The target is a blue (type 1) copper domain-containing protein from Bacteroidota.

Target sequence: MKKIILLTVLLFLSCSSDSSDDGYGQYDNGDSYNNSSDSGYPVSVSPNGMSDYMLSGKDRNGNISGNDPQIEFKVGDKISFTVSSSGHPFYLKTKASVGTADIIMGISNNGTSSGKISWTPTQAGTFYYQCSLHADMSGMIVITD

Starting antibody Fv, with heavy (HC) and light (LC) chains each numbered sequentially: VH: QVQLVQSGAEVKKPGSSVKVSCKASGGFFFTSAISWVRQAPGQGLEWMGWIYPVFGKTNYAQKFQGRVIITADESSNTAYMELNSLKSEDTAVYYCAKRYKGQSPDPGAPSSNGLDIWGQGTMVTVSS VL: DIVLTQTPLSLPVSLGDQASISCRSSQSLLDSEGITYLHWYLQKPGQSPKLLIYKVSNRASGVPDRFSGSGSGTDFTLKISRVEAEDLGVYFCSQGSVETPWTFGAGTKLELK

Folding the sequences together gives this model.
Amino acid sequence: MKKIILLTVLLFLSCSSDSSDDGYGQYDNGDSYNNSSDSGYPVSVSPNGMSDYMLSGKDRNGNISGNDPQIEFKVGDKISFTVSSSGHPFYLKTKASVGTADIIMGISNNGTSSGKISWTPTQAGTFYYQCSLHADMSGMIVITD
Amino acid sequence: QVQLVQSGAEVKKPGSSVKVSCKASGGFFFTSAISWVRQAPGQGLEWMGWIYPVFGKTNYAQKFQGRVIITADESSNTAYMELNSLKSEDTAVYYCAKRYKGQSPDPGAPSSNGLDIWGQGTMVTVSS
Amino acid sequence: DIVLTQTPLSLPVSLGDQASISCRSSQSLLDSEGITYLHWYLQKPGQSPKLLIYKVSNRASGVPDRFSGSGSGTDFTLKISRVEAEDLGVYFCSQGSVETPWTFGAGTKLELK
Repeated sequence: MKKIILLTVLLFLSCSSDSSDDGYGQYDNGDSYNNSSDSGYPVSVSPNGMSDYMLSGKDRNGNISGNDPQIEFKVGDKISFTVSSSGHPFYLKTKASVGTADIIMGISNNGTSSGKISWTPTQAGTFYYQCSLHADMSGMIVITD
Repeated sequence: QVQLVQSGAEVKKPGSSVKVSCKASGGFFFTSAISWVRQAPGQGLEWMGWIYPVFGKTNYAQKFQGRVIITADESSNTAYMELNSLKSEDTAVYYCAKRYKGQSPDPGAPSSNGLDIWGQGTMVTVSS
Repeated sequence: DIVLTQTPLSLPVSLGDQASISCRSSQSLLDSEGITYLHWYLQKPGQSPKLLIYKVSNRASGVPDRFSGSGSGTDFTLKISRVEAEDLGVYFCSQGSVETPWTFGAGTKLELK
């Protein structure tokens, strides 16, 4: 079943605490003049108690924000998770379940509570981010060809 | 916006079974529990159990253990609640419900953790 | 199972009144991370329940400021500062997490005198 996705272009990254905010909601990642955050798909991860991961960043549908959002990418996309979730190990998994079974193999630092996870998916499918300790801290990752 | 749409009303005889469906539309959100809650006429809400569809785990209220079976079919975005050995006391409206998880324009907003998405309810009448 | 006891079961009011509804839990609802999963719902006749207050004191989206929740441990309160006609119905408190069975209070019917 084909979904007609109306592309809503979100044109901003906003950080109100900085004195200079030159953020663009840009689709272009090749601009060498503003090369501070223009490569791949950055995703920030923080906890909301034992209930959710709060994500912000970018996927193929534009800006992501919210609690345990579904996030979407294509095979070959370079995804960078910056994890700040002390007490809540952040796993990239093939199934949504507590524990450390079904982790996606070959991903360095998978399951960190603090640090960066870089992932370039090689297979289309449905994957998950999941806390090893709390079932409800989980969301879907959809990878398409 | 996620919507939960339930199957239509049913009239059943004592001793029979009923299976109520709950289809999610407008999105695909199976990384949180889907609960079943019933309400007899003029009575309060009674939690029956839940399923986490993506890992297939169920939890049933003690009162319904052995009579209730909650399942999900991820390919059709549908959860099911089957109640066996029906009695007149099982006459009720049956709801499916879940909490919202997903995209938010305010990334700092806390999660509700409450049941903020409800189906329309399915009246099941058990009469002789 | 955790029992939630609501009082009163019926609360007659006039429009513009303040209203206060109590929910008492058979055991503390404070978890090890300092979070209390105590919620309030409003159900109007012929409708599904609607989430009103979550985690003791947070208003759900679109819920007016006249609703407030408070409490801790075993004792919780929902207050309506000025009752309007749209507030009439049955109020339920609930508790639950991924690790415990969910339970509801018996309900408090807010109705006109």

All structures here are predicted, and every verdict on binding is computed from the modelled interface rather than measured.

The first mutant, HC Y100→K with HC Q103→H, greatly underperforms the starting design in silico. HC Y100 has no lasting contact with the target, and HC Q103 only grazes target N63, I64, S65 and P69. The mutant cannot be placed reliably, and the contacts do not explain why.

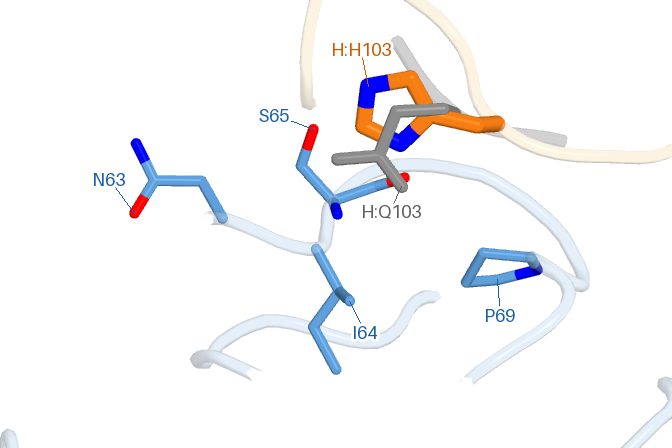
HC Q103→H beside target N63, I64, S65 and P69, with the old side chain gray, the new one orange and the target blue. Dashes in these pictures mark polar contacts in a single prediction; some don't hold up in repeat predictions, and the text doesn't count them.

HC R99→G, LC D31→V and LC V98→I together are predicted to be deleterious. The arginine forms salt bridges with target D52, D68 and D136 and hydrogen-bonds to the S51 backbone, none of which glycine reproduces. The LC positions lose hold of target M50 and D136, and the antibody sits differently. Removing a positive charge from an acidic cluster is a likely cause, though it is not isolated.

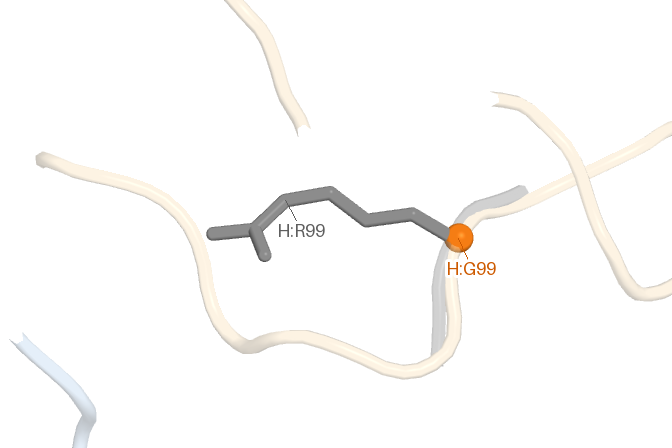
HC R99→G, with the old binder superposed on the new pose.

Pairing LC D31→E with LC Y37→F is predicted to be neutral, so the starting design remains the incumbent. The glutamate loosens its contact with target M50. The phenylalanine, lacking a hydroxyl, gives up a hydrogen bond to target S51 but rests against M50, which may compensate.

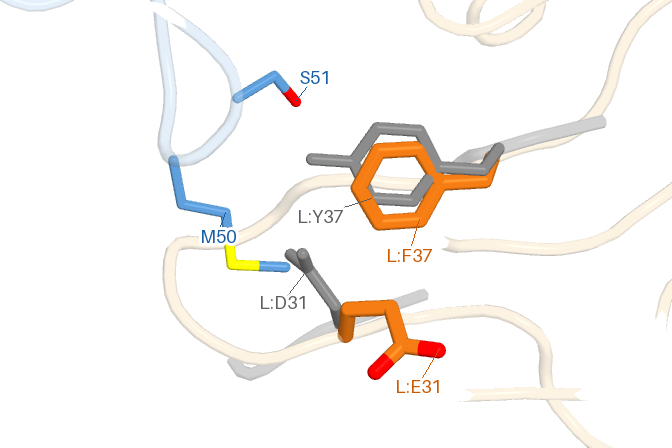
LC Y37→F and LC D31→E near target M50 and S51.

The mutant carrying HC S32→D and HC S111→P is expected to be a much weaker binder. HC S32 brushes target D136, while HC S111 hydrogen-bonds to target D52 and lies against N67. No dependable pose emerges afterward. Aspartate beside target D136 could be repelled, and proline could distort the third HC loop.

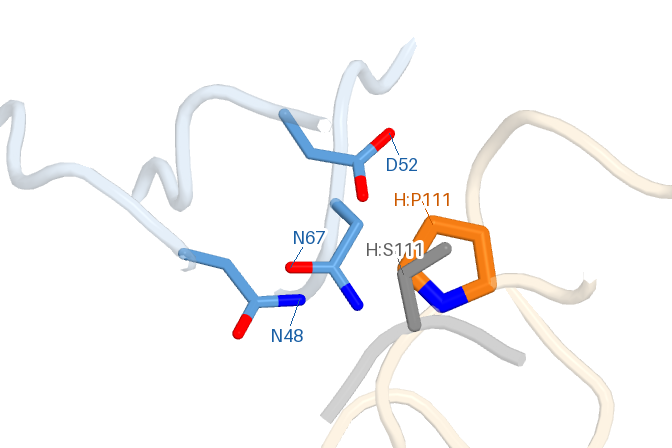
HC S111→P with target N48, D52 and N67.

Combining HC S32→P, Y52→S and P107→Y is computed to be highly unfavorable. In the incumbent, HC Y52 leans on and hydrogen-bonds to target D136, and HC P107 rests on target S65. The mutant's placement is uncertain. Serine may be too short to replace tyrosine, and adding or removing proline may reshape either loop.

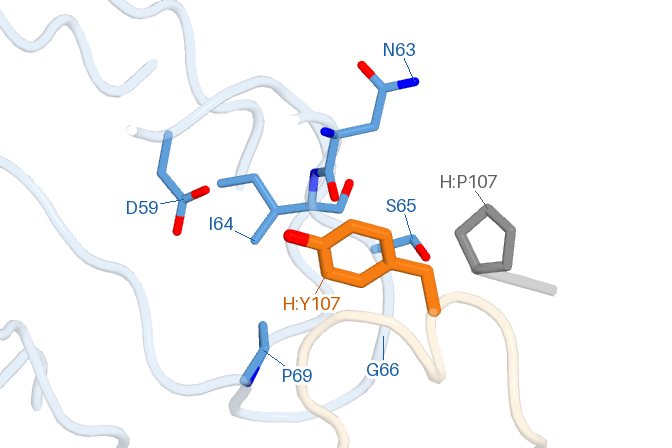
HC P107→Y, overlaid on the earlier pose, near target N63, I64, S65 and G66.

With HC A109→K and P110→R, the antibody underperforms in silico. The arginine reaches farther than proline, hydrogen-bonding to target N48 and the P47 backbone. However, the hydrogen bond from the HC 109 backbone to target N67 disappears, as does that from LC Y37 to target S51. The new contacts apparently do not repay these losses.

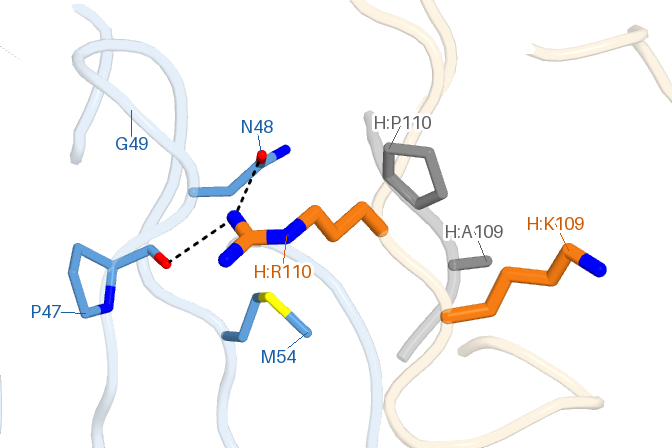
HC P110→R and A109→K beside target P47, N48, G49 and M54.

HC Q103→F plus P105→T is predicted to be severely damaging. Both original residues merely skim the target around S65, and the mutant has no trustworthy pose. Contacts offer little explanation, although an altered loop shape is possible.

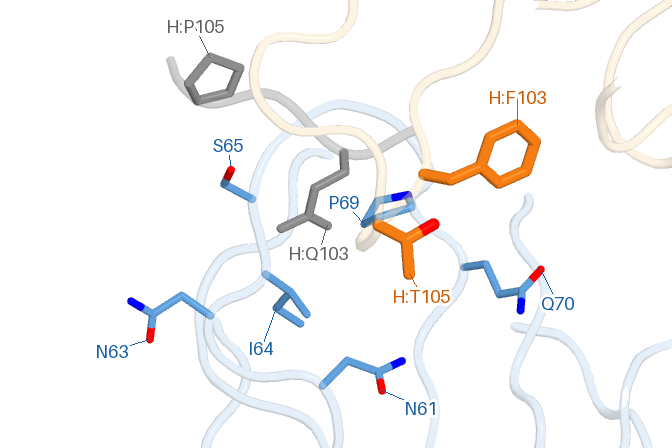
HC Q103→F and P105→T near target N63, S65, P69 and Q70.

HC F55→D with N113→S is predicted to be tolerated, without displacing the incumbent. Aspartate abandons the ring's contacts with target A96, S97 and A135. Target S51 loses its hydrogen bonds to HC 113 and LC Y37, while LC E33 gains one to target H88. Neither replaced side chain appears indispensable.

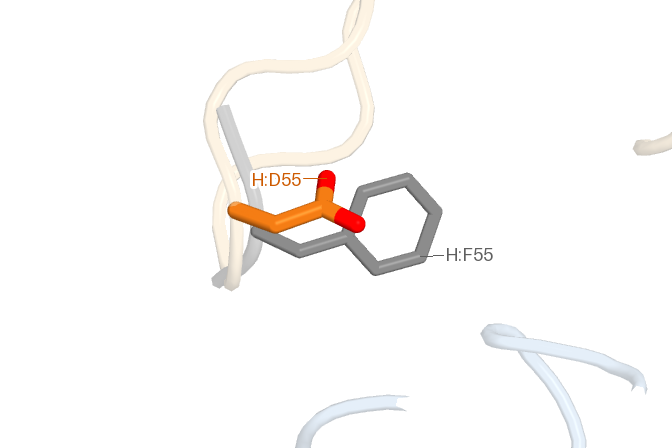
HC F55→D, with the old binder superposed on the new pose.

Introducing HC Q103→F, HC S111→A and LC E33→D gives what is expected to be a far weaker binder. Alanine lacks the hydroxyl that serine offers target D52, and aspartate shortens a side chain that lies against target M50. No reliable pose is available to test either explanation, and the recurring HC F103 is also a suspect.

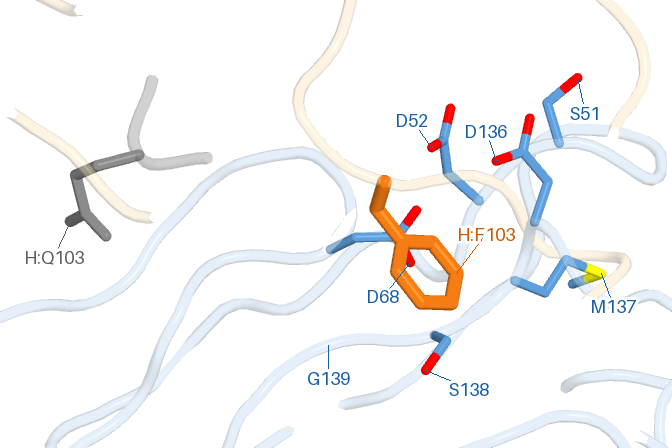
HC Q103→F, overlaid on the earlier pose, with target S51, D52, D68 and D136.

The HC Q103→I and P107→L mutant underperforms by a wide margin in silico. Hydrophobic side chains replace a lightly touching glutamine and the proline on target S65, and the complex can no longer be modelled with confidence. These positions may matter more to loop conformation than their modest contacts suggest.

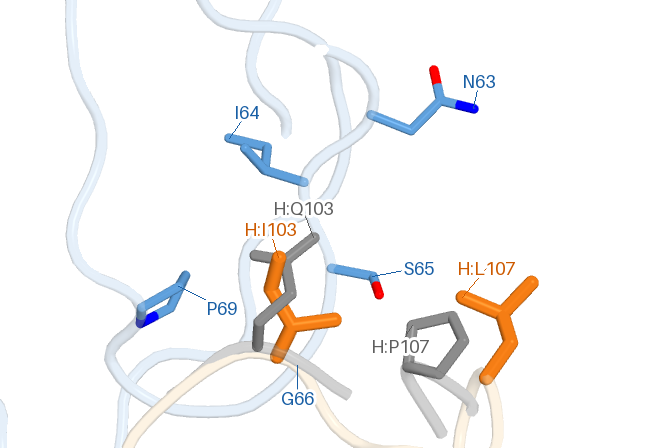
HC Q103→I and P107→L beside target N63, I64, S65, G66 and P69.

HC F30→Q with F55→H is predicted to be beneficial, and this mutant becomes the incumbent. Unlike the phenylalanine it replaces, glutamine engages target M140, taking over from HC F28. Histidine keeps a ring against target A96 and S97 and trades contact with A135 for a hydrogen bond to the A96 backbone, suggesting that a polar ring suits this loop. Hydrogen bonds also appear from HC T31 to the target S138 backbone and from LC E33 to target H88.

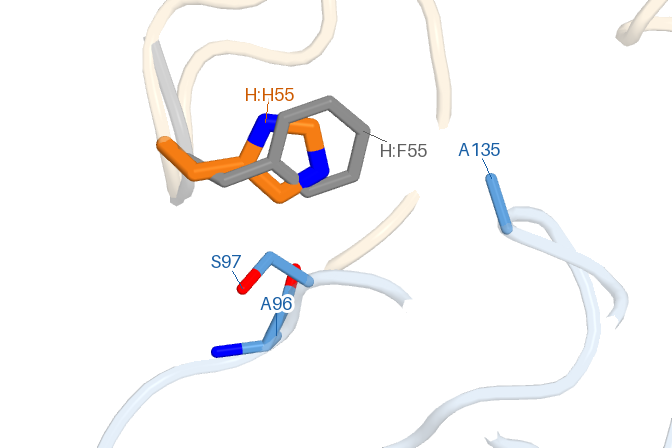
HC F55→H with target A96, S97 and A135.

On this background, HC Y52→F, V54→I and G102→D are computed to be unfavorable. Phenylalanine keeps the contacts with target A135 and D136, and isoleucine those with A96 and Y128. Aspartate loses glycine's main-chain hydrogen bond to target N67, and as the pose shifts, the loop exchanges bonds with target S65 for bonds with D68 and Q70. Glycine may be what permits the original backbone pairing.

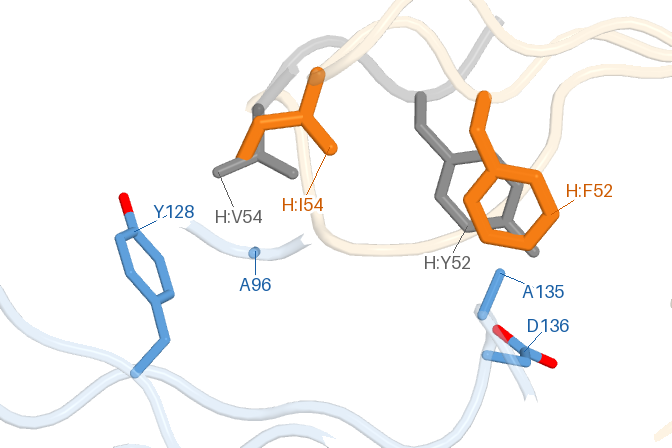
HC Y52→F and V54→I near target A96, Y128, A135 and D136.

The mutant with HC R99→K, HC N113→G and LC S97→N outperforms the incumbent in silico and replaces it. Lysine preserves the salt bridges to target D52 and D136 and adds a hydrogen bond to the S51 backbone, so charge seems to matter more than arginine itself. Glycine surrenders a hydrogen bond to target S51, while LC N97 newly meets target M50 and HC T31 bonds further with target S138. The credit cannot be divided among the mutations.

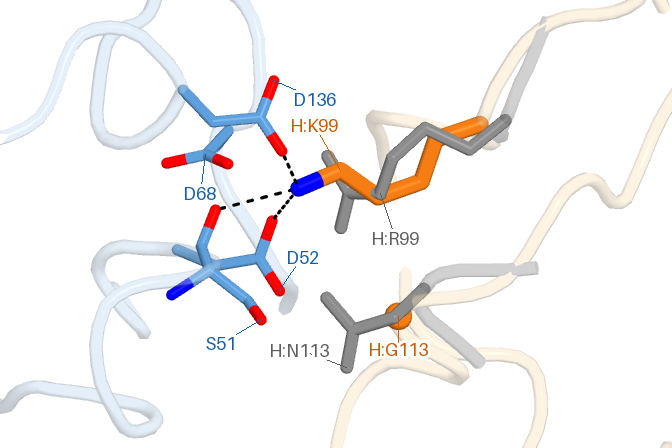
HC R99→K and N113→G among target S51, D52, D68 and D136.

Adding HC P110→L and S111→G is predicted to be advantageous, and both are carried forward. Where proline only brushes the surface, leucine settles against target N48 and M54. Glycine forgoes serine's hydrogen bond to target D52, but its backbone bonds to N48 and N67, and HC S104 also reaches target N67. Added flexibility may let the loop fit more closely, which alanine or proline at HC 111 might not allow.

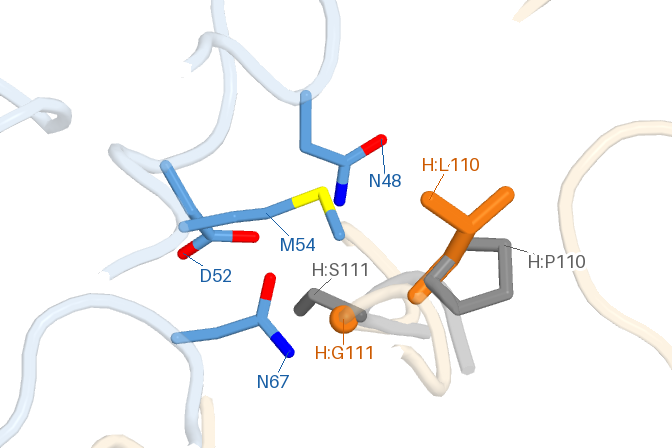
HC S111→G and P110→L beside target N48, D52, M54 and N67.

HC Y52→H, H55→T and Q103→S together are computed to be strongly unfavorable. The original residues hydrogen-bond to target D136, the A96 backbone and the S65 backbone, respectively, and the replacements keep none of these bonds. The antibody shifts, losing contacts at target Y128 and M140. New bonds to target A135, D136 and Q70 seem insufficient to compensate.

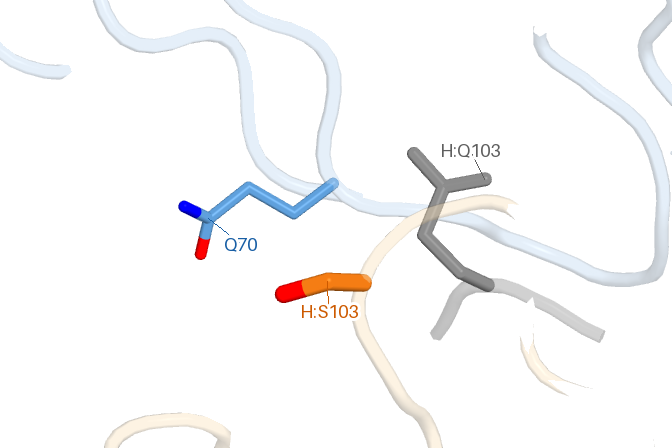
HC Q103→S near target Q70, with the old binder superposed on the new pose.

HC T31→I with LC I35→T is predicted to be highly deleterious. Isoleucine still lies against target Y128 and G139 and reaches M140, but cannot make threonine's hydrogen bonds to S138. The pose moves, HC Q30 leaves target M140, and HC S104 loses its bonds to target S65 and N67. LC 35 only grazes target G49 either way, so the HC mutation is the likelier cause.

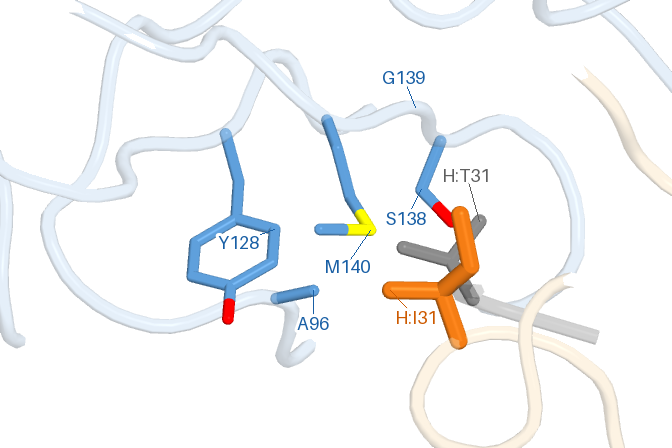
HC T31→I with target Y128, S138, G139 and M140.

The best design overall carries HC F30→Q, F55→H, R99→K, P110→L, S111→G and N113→G, plus LC S97→N. Its interface is modelled with confidence, and it is expected to be a much stronger binder than the starting design.

Final sequence: VH: QVQLVQSGAEVKKPGSSVKVSCKASGGFFQTSAISWVRQAPGQGLEWMGWIYPVHGKTNYAQKFQGRVIITADESSNTAYMELNSLKSEDTAVYYCAKKYKGQSPDPGALGSGGLDIWGQGTMVTVSS VL: DIVLTQTPLSLPVSLGDQASISCRSSQSLLDSEGITYLHWYLQKPGQSPKLLIYKVSNRASGVPDRFSGSGSGTDFTLKISRVEAEDLGVYFCSQGNVETPWTFGAGTKLELK

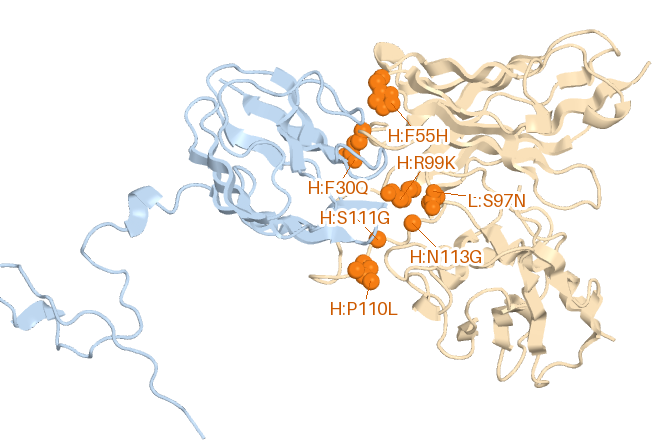
The final complex, with the target pale blue, the binder pale orange and the mutated side chains as orange spheres.

The predictions favor a binder that meets this target's acidic cluster with positive charge: HC K99 at target D52 and D136, and HC K101 at target D68. They favor a third HC loop whose backbone bonds to target S65, N67 and N48, with glycine at HC 102 and 111 and leucine at HC 110 against target M54. Around this core, the preferred side chains combine close fit with polarity: HC T31 at target S138, HC Y52 at D136, HC H55 at A96 and HC Q30 at M140. LC E33, Y37 and K55 add hydrogen bonds to target H88, the M50 backbone and N48.

The predictions argue against removing the charge at HC 99, removing the hydroxyls at HC 31 and 52, and placing long basic side chains at HC 109 and 110. Every mutant that alters HC S32, Q103 or P107 also fares far worse in silico, despite their modest contacts. Because the mutations always come in groups, each preference for a single position remains an inference.